# A nanobody against ribosomal protein uS11

An arginine on a helix of uS11 sits between two aspartates of the starting nanobody and forms a salt bridge with each. The target, a protein of the small ribosomal subunit, comes from Bacteria candidate phyla. Every structure and outcome here reflects a computer model's reading of the interface rather than an experiment.

Target sequence: MAKVVKKKKTIQEAAKAIISVHSSFNNTIITIADENGNNLAWSSAGSNGFKGTKKSTPYAAQITMKKALDNALAYNIKEAKVRVAGVGAGRESAVRAIGGTGIKVTNIKDITPVPHNGCRQKKTRRV

Starting nanobody: QVQLQESGGGLVQAGGSLRLSCAVSGSVSRIYMVGWYRQAPGKQREFVASITDDGSTNYRDSVKGRFTISRDNAKNTVYLQMNSLKPEDTAVYYCNALVRLRGSSGDAYDYWGQGTQVTVSS

Folding the sequences together gives this model.
Amino acid sequence: MAKVVKKKKTIQEAAKAIISVHSSFNNTIITIADENGNNLAWSSAGSNGFKGTKKSTPYAAQITMKKALDNALAYNIKEAKVRVAGVGAGRESAVRAIGGTGIKVTNIKDITPVPHNGCRQKKTRRV
Amino acid sequence: QVQLQESGGGLVQAGGSLRLSCAVSGSVSRIYMVGWYRQAPGKQREFVASITDDGSTNYRDSVKGRFTISRDNAKNTVYLQMNSLKPEDTAVYYCNALVRLRGSSGDAYDYWGQGTQVTVSS
Repeated sequence: MAKVVKKKKTIQEAAKAIISVHSSFNNTIITIADENGNNLAWSSAGSNGFKGTKKSTPYAAQITMKKALDNALAYNIKEAKVRVAGVGAGRESAVRAIGGTGIKVTNIKDITPVPHNGCRQKKTRRV
Repeated sequence: QVQLQESGGGLVQAGGSLRLSCAVSGSVSRIYMVGWYRQAPGKQREFVASITDDGSTNYRDSVKGRFTISRDNAKNTVYLQMNSLKPEDTAVYYCNALVRLRGSSGDAYDYWGQGTQVTVSS
């Protein structure tokens, strides 16, 4: 008699998610978390077989996002906030891949760290 | 500063058609995605259809085959062609657009229109 009282489950679906895209010269890493910070899924360009600088290309980012979203299918995500960090060659391709799934993207924020005192920072590549 | 203006709603008999328009205006450098949502009285707002800037589309299962979303990039306008309308389609229809403002650092935010009423009589 597991349900003598009508209790709601505390963890079921993650209708709202935070999708983080972290790009470097050598990799693209995509994580999907709920609003409480619990990890739901992830993928990386390396784990999808990309090598070297090809791990930061627009194509690698697209594939990595599709895989991360496939790994999260069971959570029935309806909307997401997107955070992007690092060099941005694949950022728009990753966001576009989300759009093809029907998930509503409510914002995109660039969270790339910025030096305070003008110290030389890592070179930024633009698409 | 960004304005979304829906139009094309109205009263129509079951089986009829309407075409909704969502015009995006303001200081916009990029529109990543536009979607249509609807809300019937006493119900939660629900997804209807979306289109990305590269033309990829998605539809709620209950409207697939009856509704078509399209985009005119030259006019920054997105359309929802609604065919074979049913009384269950009666709702206020809202557009939502994910927009990067001109002069921003690359951040984007979503914006909502004020909605247009669609009423389908039986």

Numbering is sequential along each chain, not an antibody scheme. The arginine is target R96, and its partners are D53 and D54 in the binder's CDR2. CDR1 meets target E92 on the same helix, while CDR3 runs along target residues K104 to D110. Mutations always refer to the binder, and each candidate is built from and compared with the best design so far.

## CDR3 and the target strand

With N96→E/A108→I, the modelled interaction gets much weaker. Binder N96 originally rests against target K104, while A108 touches target I108 and hydrogen-bonds to it, backbone to backbone. A glutamate near a lysine looks complementary, but the candidate has no reliable pose, and either mutation could be responsible.

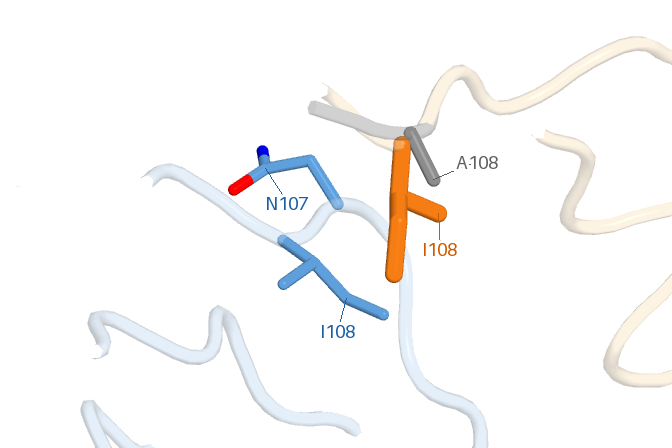
A108→I near target N107 and I108, overlaid on the earlier pose, with the old side chain gray, the new one orange and the target blue. In every panel, a dashed line is a polar contact in that particular model; the description keeps to bonds found in a majority of the models.

L98→F/A108→I is also predicted to bind far more weakly. Binder L98 lies against target V105, N107 and I108, where a rigid ring may fit less easily. No dependable pose emerges, and the isoleucine shared with the previous candidate is an equally plausible cause.

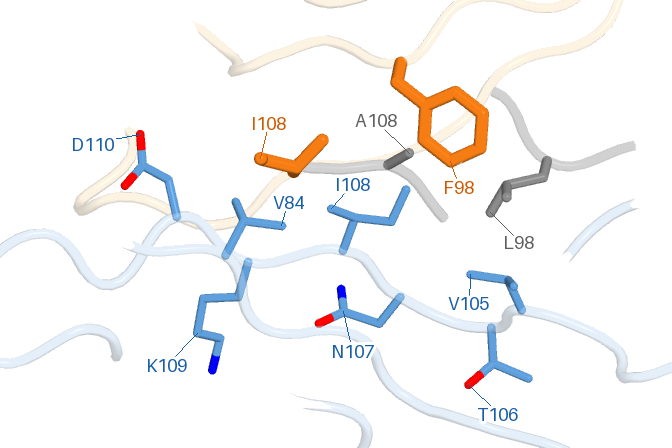
L98→F/A108→I beside target V105, N107 and I108.

The pair D53→E/Y109→W is predicted to destabilize the complex. Binder D53 pairs with target R96, and Y109 lies across target N107 and K109. Both mutations keep the chemistry while adding size, which may upset the fit, but the placement is too uncertain to tell.

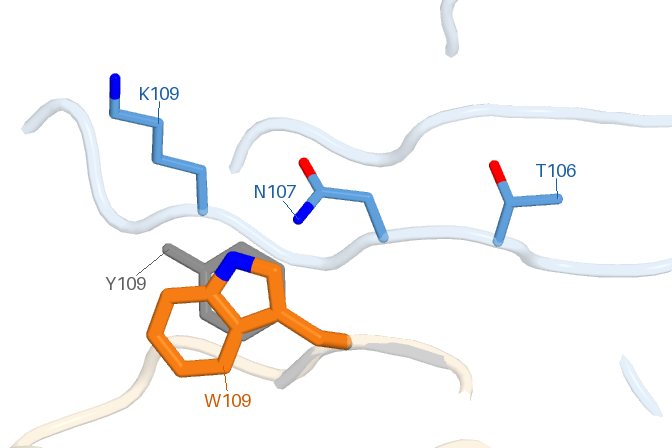
Y109→W with target T106, N107 and K109.

A108→F/D110→Y makes the modelled interaction much weaker. Beforehand, binder D110 forms a salt bridge with target K104 and a backbone hydrogen bond with T106. Tyrosine cannot supply that charge, and the phenylalanine adds bulk where binder A108 meets target I108. No clear binding mode remains.

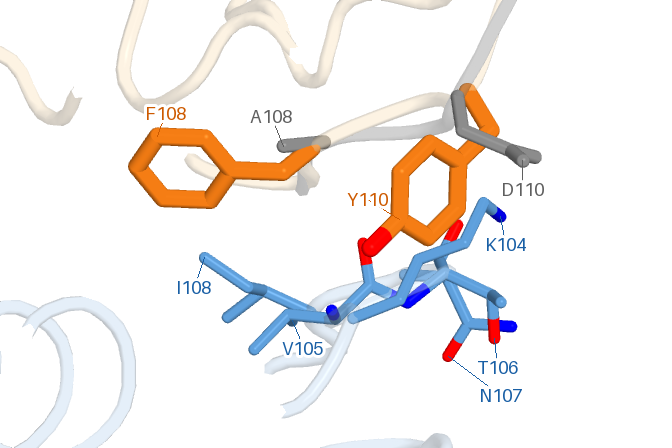
A108→F/D110→Y overlaid on the earlier pose, near target K104, T106 and I108.

## Both sides of the site

T52→Y/A108→M is predicted to bind far more tightly, and becomes the best design so far. Binder position 52 trades contact with target G99 for packing on R96, whose long side chain offers a good surface for a ring. M108 keeps both the backbone bond and the contact with target I108, now with a longer, flexible nonpolar side chain.

Elsewhere, binder Y32 reaches target R96, N58 touches G99 and N96 gains a hydrogen bond to K104, while binder L98 loses target N107. This candidate alone cannot divide the credit between its mutations.

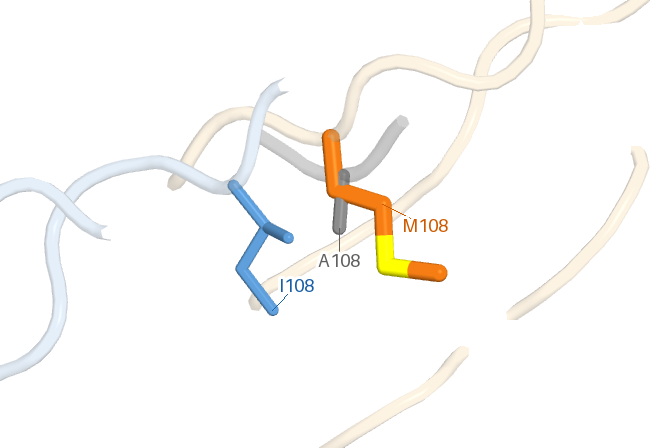
A108→M against target I108.

D107→Q is predicted to destabilize the complex severely. Binder D107 touches target K109 and hydrogen-bonds to the backbone of target D110. Glutamine touches target N107 and K109 but loses that bond. The pose shifts, and binder Y109 loses both its contacts, suggesting that the short aspartate holds this part of CDR3 in register.

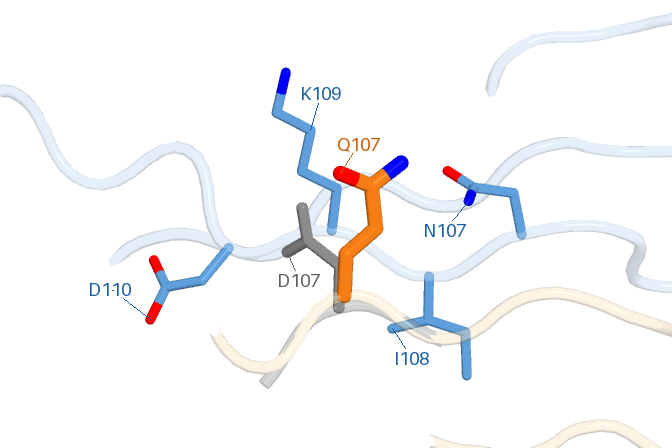
D107→Q among target N107, I108, K109 and D110.

For D54→E/S56→Y, predicted binding is much weaker. Binder E54 keeps the salt bridge to target R96, and Y56 packs on that arginine, which serine only grazes. However, E54 also approaches the like-charged target E92, binder D53 loses its salt bridge, and Y32 loses contact with R96. These costs seem to outweigh the new packing and a new bond from binder M108 to target N107.

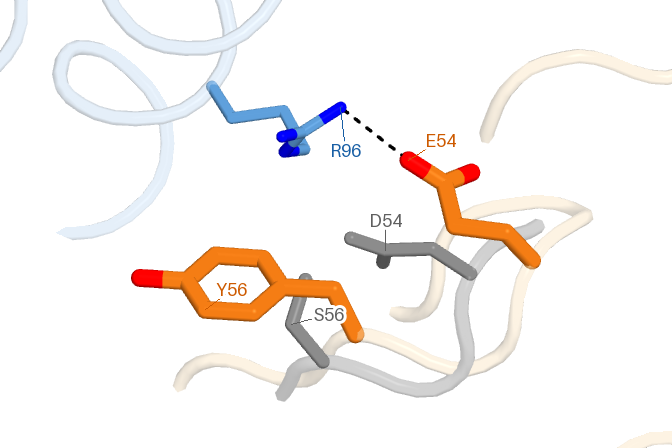
D54→E/S56→Y around target R96.

Reverting with Y52→T greatly weakens the modelled interaction. The ring against target R96 is gone and the pose becomes unreliable, so binder Y52 matters when M108 is present. The contacts do not explain why threonine supports a pose in the starting design but not here.

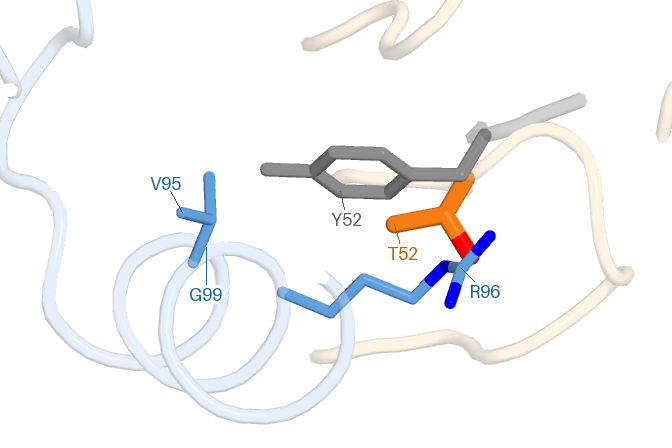
Y52→T beside target V95, R96 and G99.

M108→Y/D110→S is predicted to bind much more weakly. It replaces the flexible side chain on target I108 with a ring and removes the charge facing K104. Either change could account for the lack of a dependable pose.

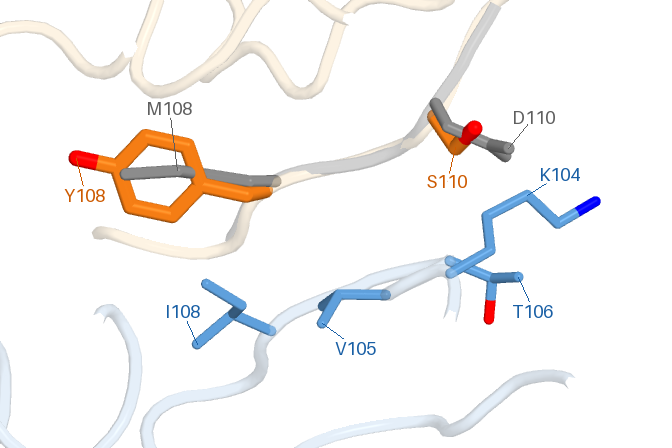
M108→Y/D110→S with target K104, T106 and I108.

## The loops facing the helix

Y32→P brings a large predicted destabilization. Binder Y32 bridges target R96 and I108, linking helix and strand. Proline removes the aromatic ring and restricts the CDR1 backbone, and the model no longer places the nanobody with confidence.

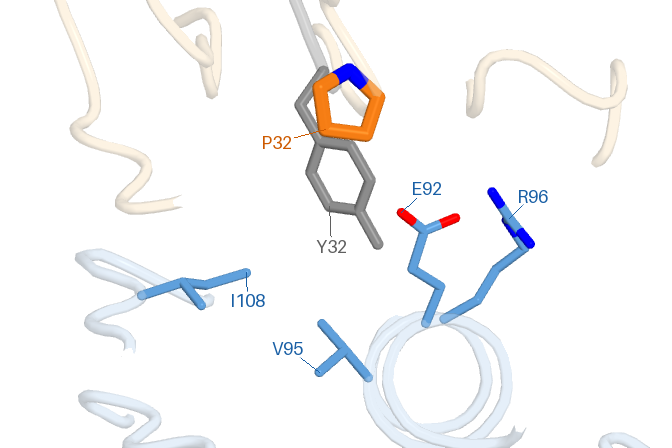
Y32→P near target E92, V95, R96 and I108.

After Y52→H, the modelled interaction is far weaker. Histidine keeps a ring, but a smaller, more polar one that may cover target R96 less well than tyrosine does. Without a trustworthy pose, that explanation stays tentative.

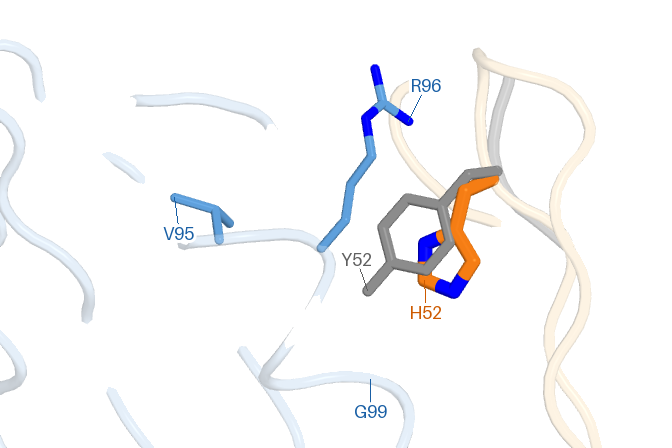
Y52→H overlaid on the earlier pose, beside target V95, R96 and G99.

## The acidic residues of CDR3 and their neighbours

D110→G is predicted to destabilize the complex greatly. This single mutation removes the binder side chain that touches target K104 and T106 and pairs with the lysine's charge. Glycine could still make the backbone bond, yet no reliable pose remains. Lost charge, lost packing and added flexibility may all contribute.

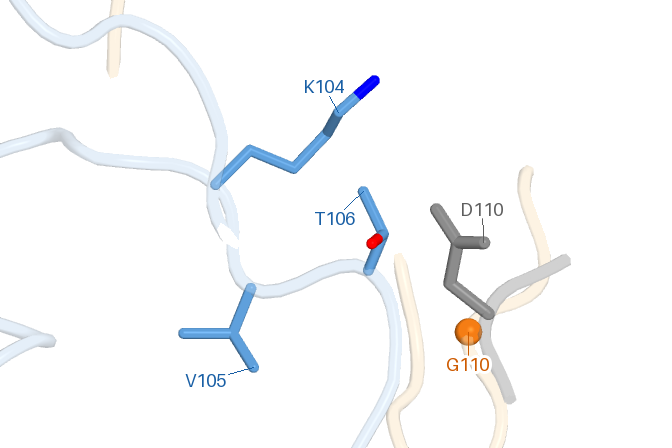
D110→G facing target K104, V105 and T106.

Much weaker binding is predicted for Y109→Q/D110→Y. The binder gives up both the ring across target N107 and K109 and the salt bridge to K104. The pose is uncertain, as in every candidate lacking binder D110, so the glutamine's own effect is unknown.

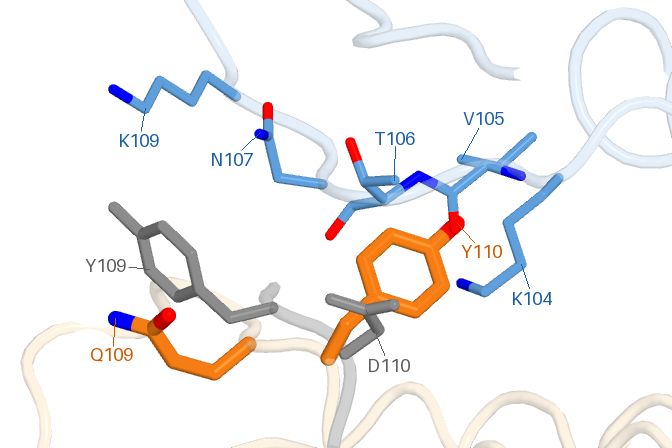
Y109→Q/D110→Y overlaid on the earlier pose, along target K104, T106, N107 and K109.

With Y52→E/D107→L, the modelled interaction weakens sharply. Glutamate could in principle pair with target R96, but it replaces a packed ring and adds a third acid beside binder D53 and D54. Leucine cannot make the aspartate's side-chain hydrogen bond to the target backbone. No convincing pose shows which matters more.

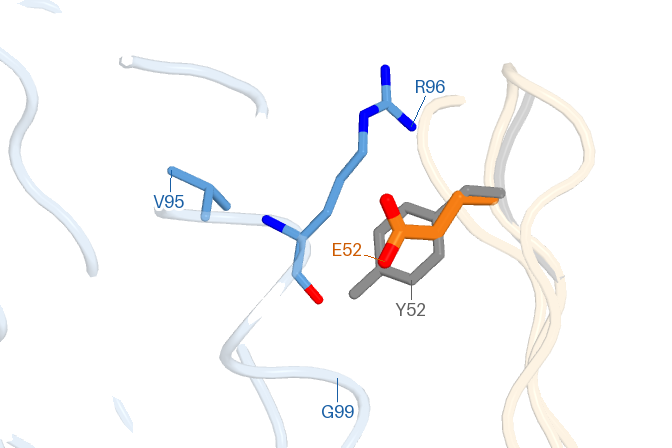
Y52→E overlaid on the earlier pose, near target V95, R96 and G99.

## Packing between helix and strand

Y32→F is predicted to stabilize the complex and is carried forward. The ring keeps its contacts with target R96 and I108 and adds E92 and V95. Dropping the hydroxyl probably lets it settle closer to the nonpolar valine and isoleucine. Binder Y52 also gains contact with target G99, although D53 now lies near the like-charged target E92.

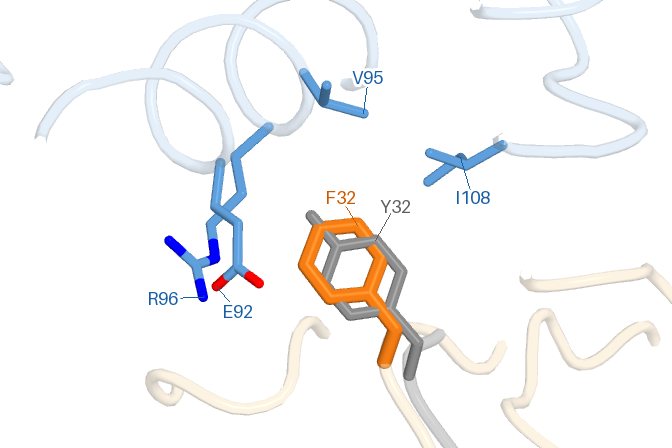
Y32→F among target E92, V95, R96 and I108.

The reversion M108→A is predicted to bind far more weakly. The backbone bond to target I108 survives, but the packing does not. Binder F32 also loses target V95 and R96, and binder N96 loses its hydrogen bond to K104. Methionine therefore appears to support the fit well beyond its own contact.

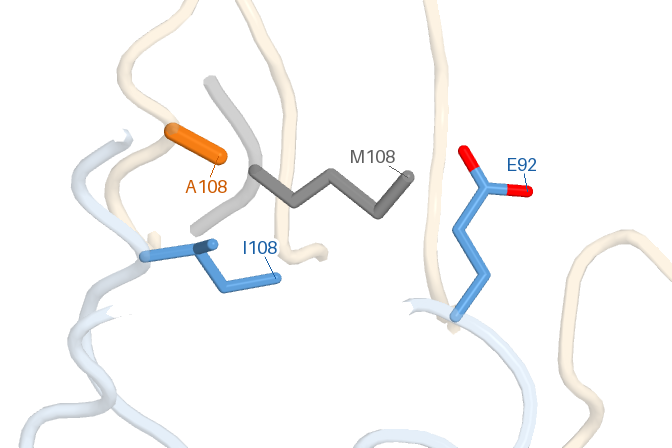
M108→A with target E92 and I108.

Y52→W/N58→S leaves the modelled interaction much weaker. Tryptophan keeps target R96 and G99 and adds V95. Serine, however, only skims target G99 and G100, and lacks the hydrogen bond from binder N58 to the G100 backbone. That loss is a plausible cause, though the larger ring may share the blame.

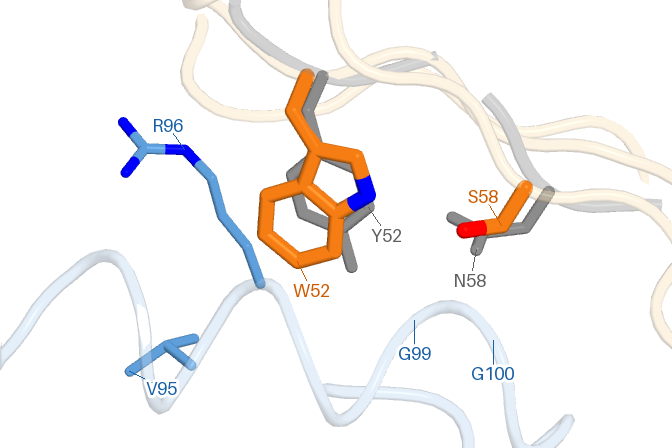
Y52→W/N58→S beside target V95, R96, G99 and G100.

## What the target asks of a binder

The best design overall carries Y32→F/T52→Y/A108→M. It has a confidently modelled interface and is predicted to bind far more tightly than the starting nanobody.

Its sequence: QVQLQESGGGLVQAGGSLRLSCAVSGSVSRIFMVGWYRQAPGKQREFVASIYDDGSTNYRDSVKGRFTISRDNAKNTVYLQMNSLKPEDTAVYYCNALVRLRGSSGDMYDYWGQGTQVTVSS

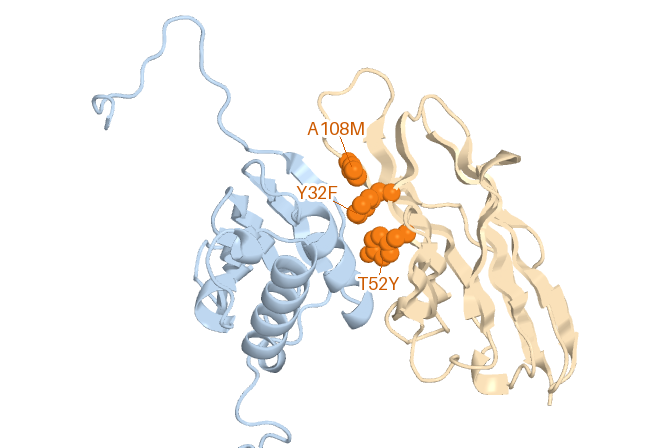
The whole complex, with the target pale blue, the binder pale orange and side chains that differ from the start as orange spheres.

On the helix, the predictions favor surrounding target R96 with both packing and charge, from binder F32, Y52, D53 and D54. Position 32 does best with a nonpolar ring spanning target V95 and I108. Position 52 prefers tyrosine to threonine or histidine, and binder N58 supplies a hydrogen bond to the target G100 backbone.

Along the strand, they favor methionine at binder 108 against target I108, with the backbone pairing intact. Binder D107 bonds to the target backbone and D110 answers the charge of target K104. Between them, binder Y109 covers target N107 and K109.

The predictions argue against neutralizing either of those CDR3 aspartates, shrinking M108 or putting proline at binder 32. Longer acids in CDR2 and branched or aromatic residues at binder 108 also fare poorly, though only in paired mutations. Added contacts are no guarantee of better predicted binding when an existing salt bridge or hydrogen bond is lost.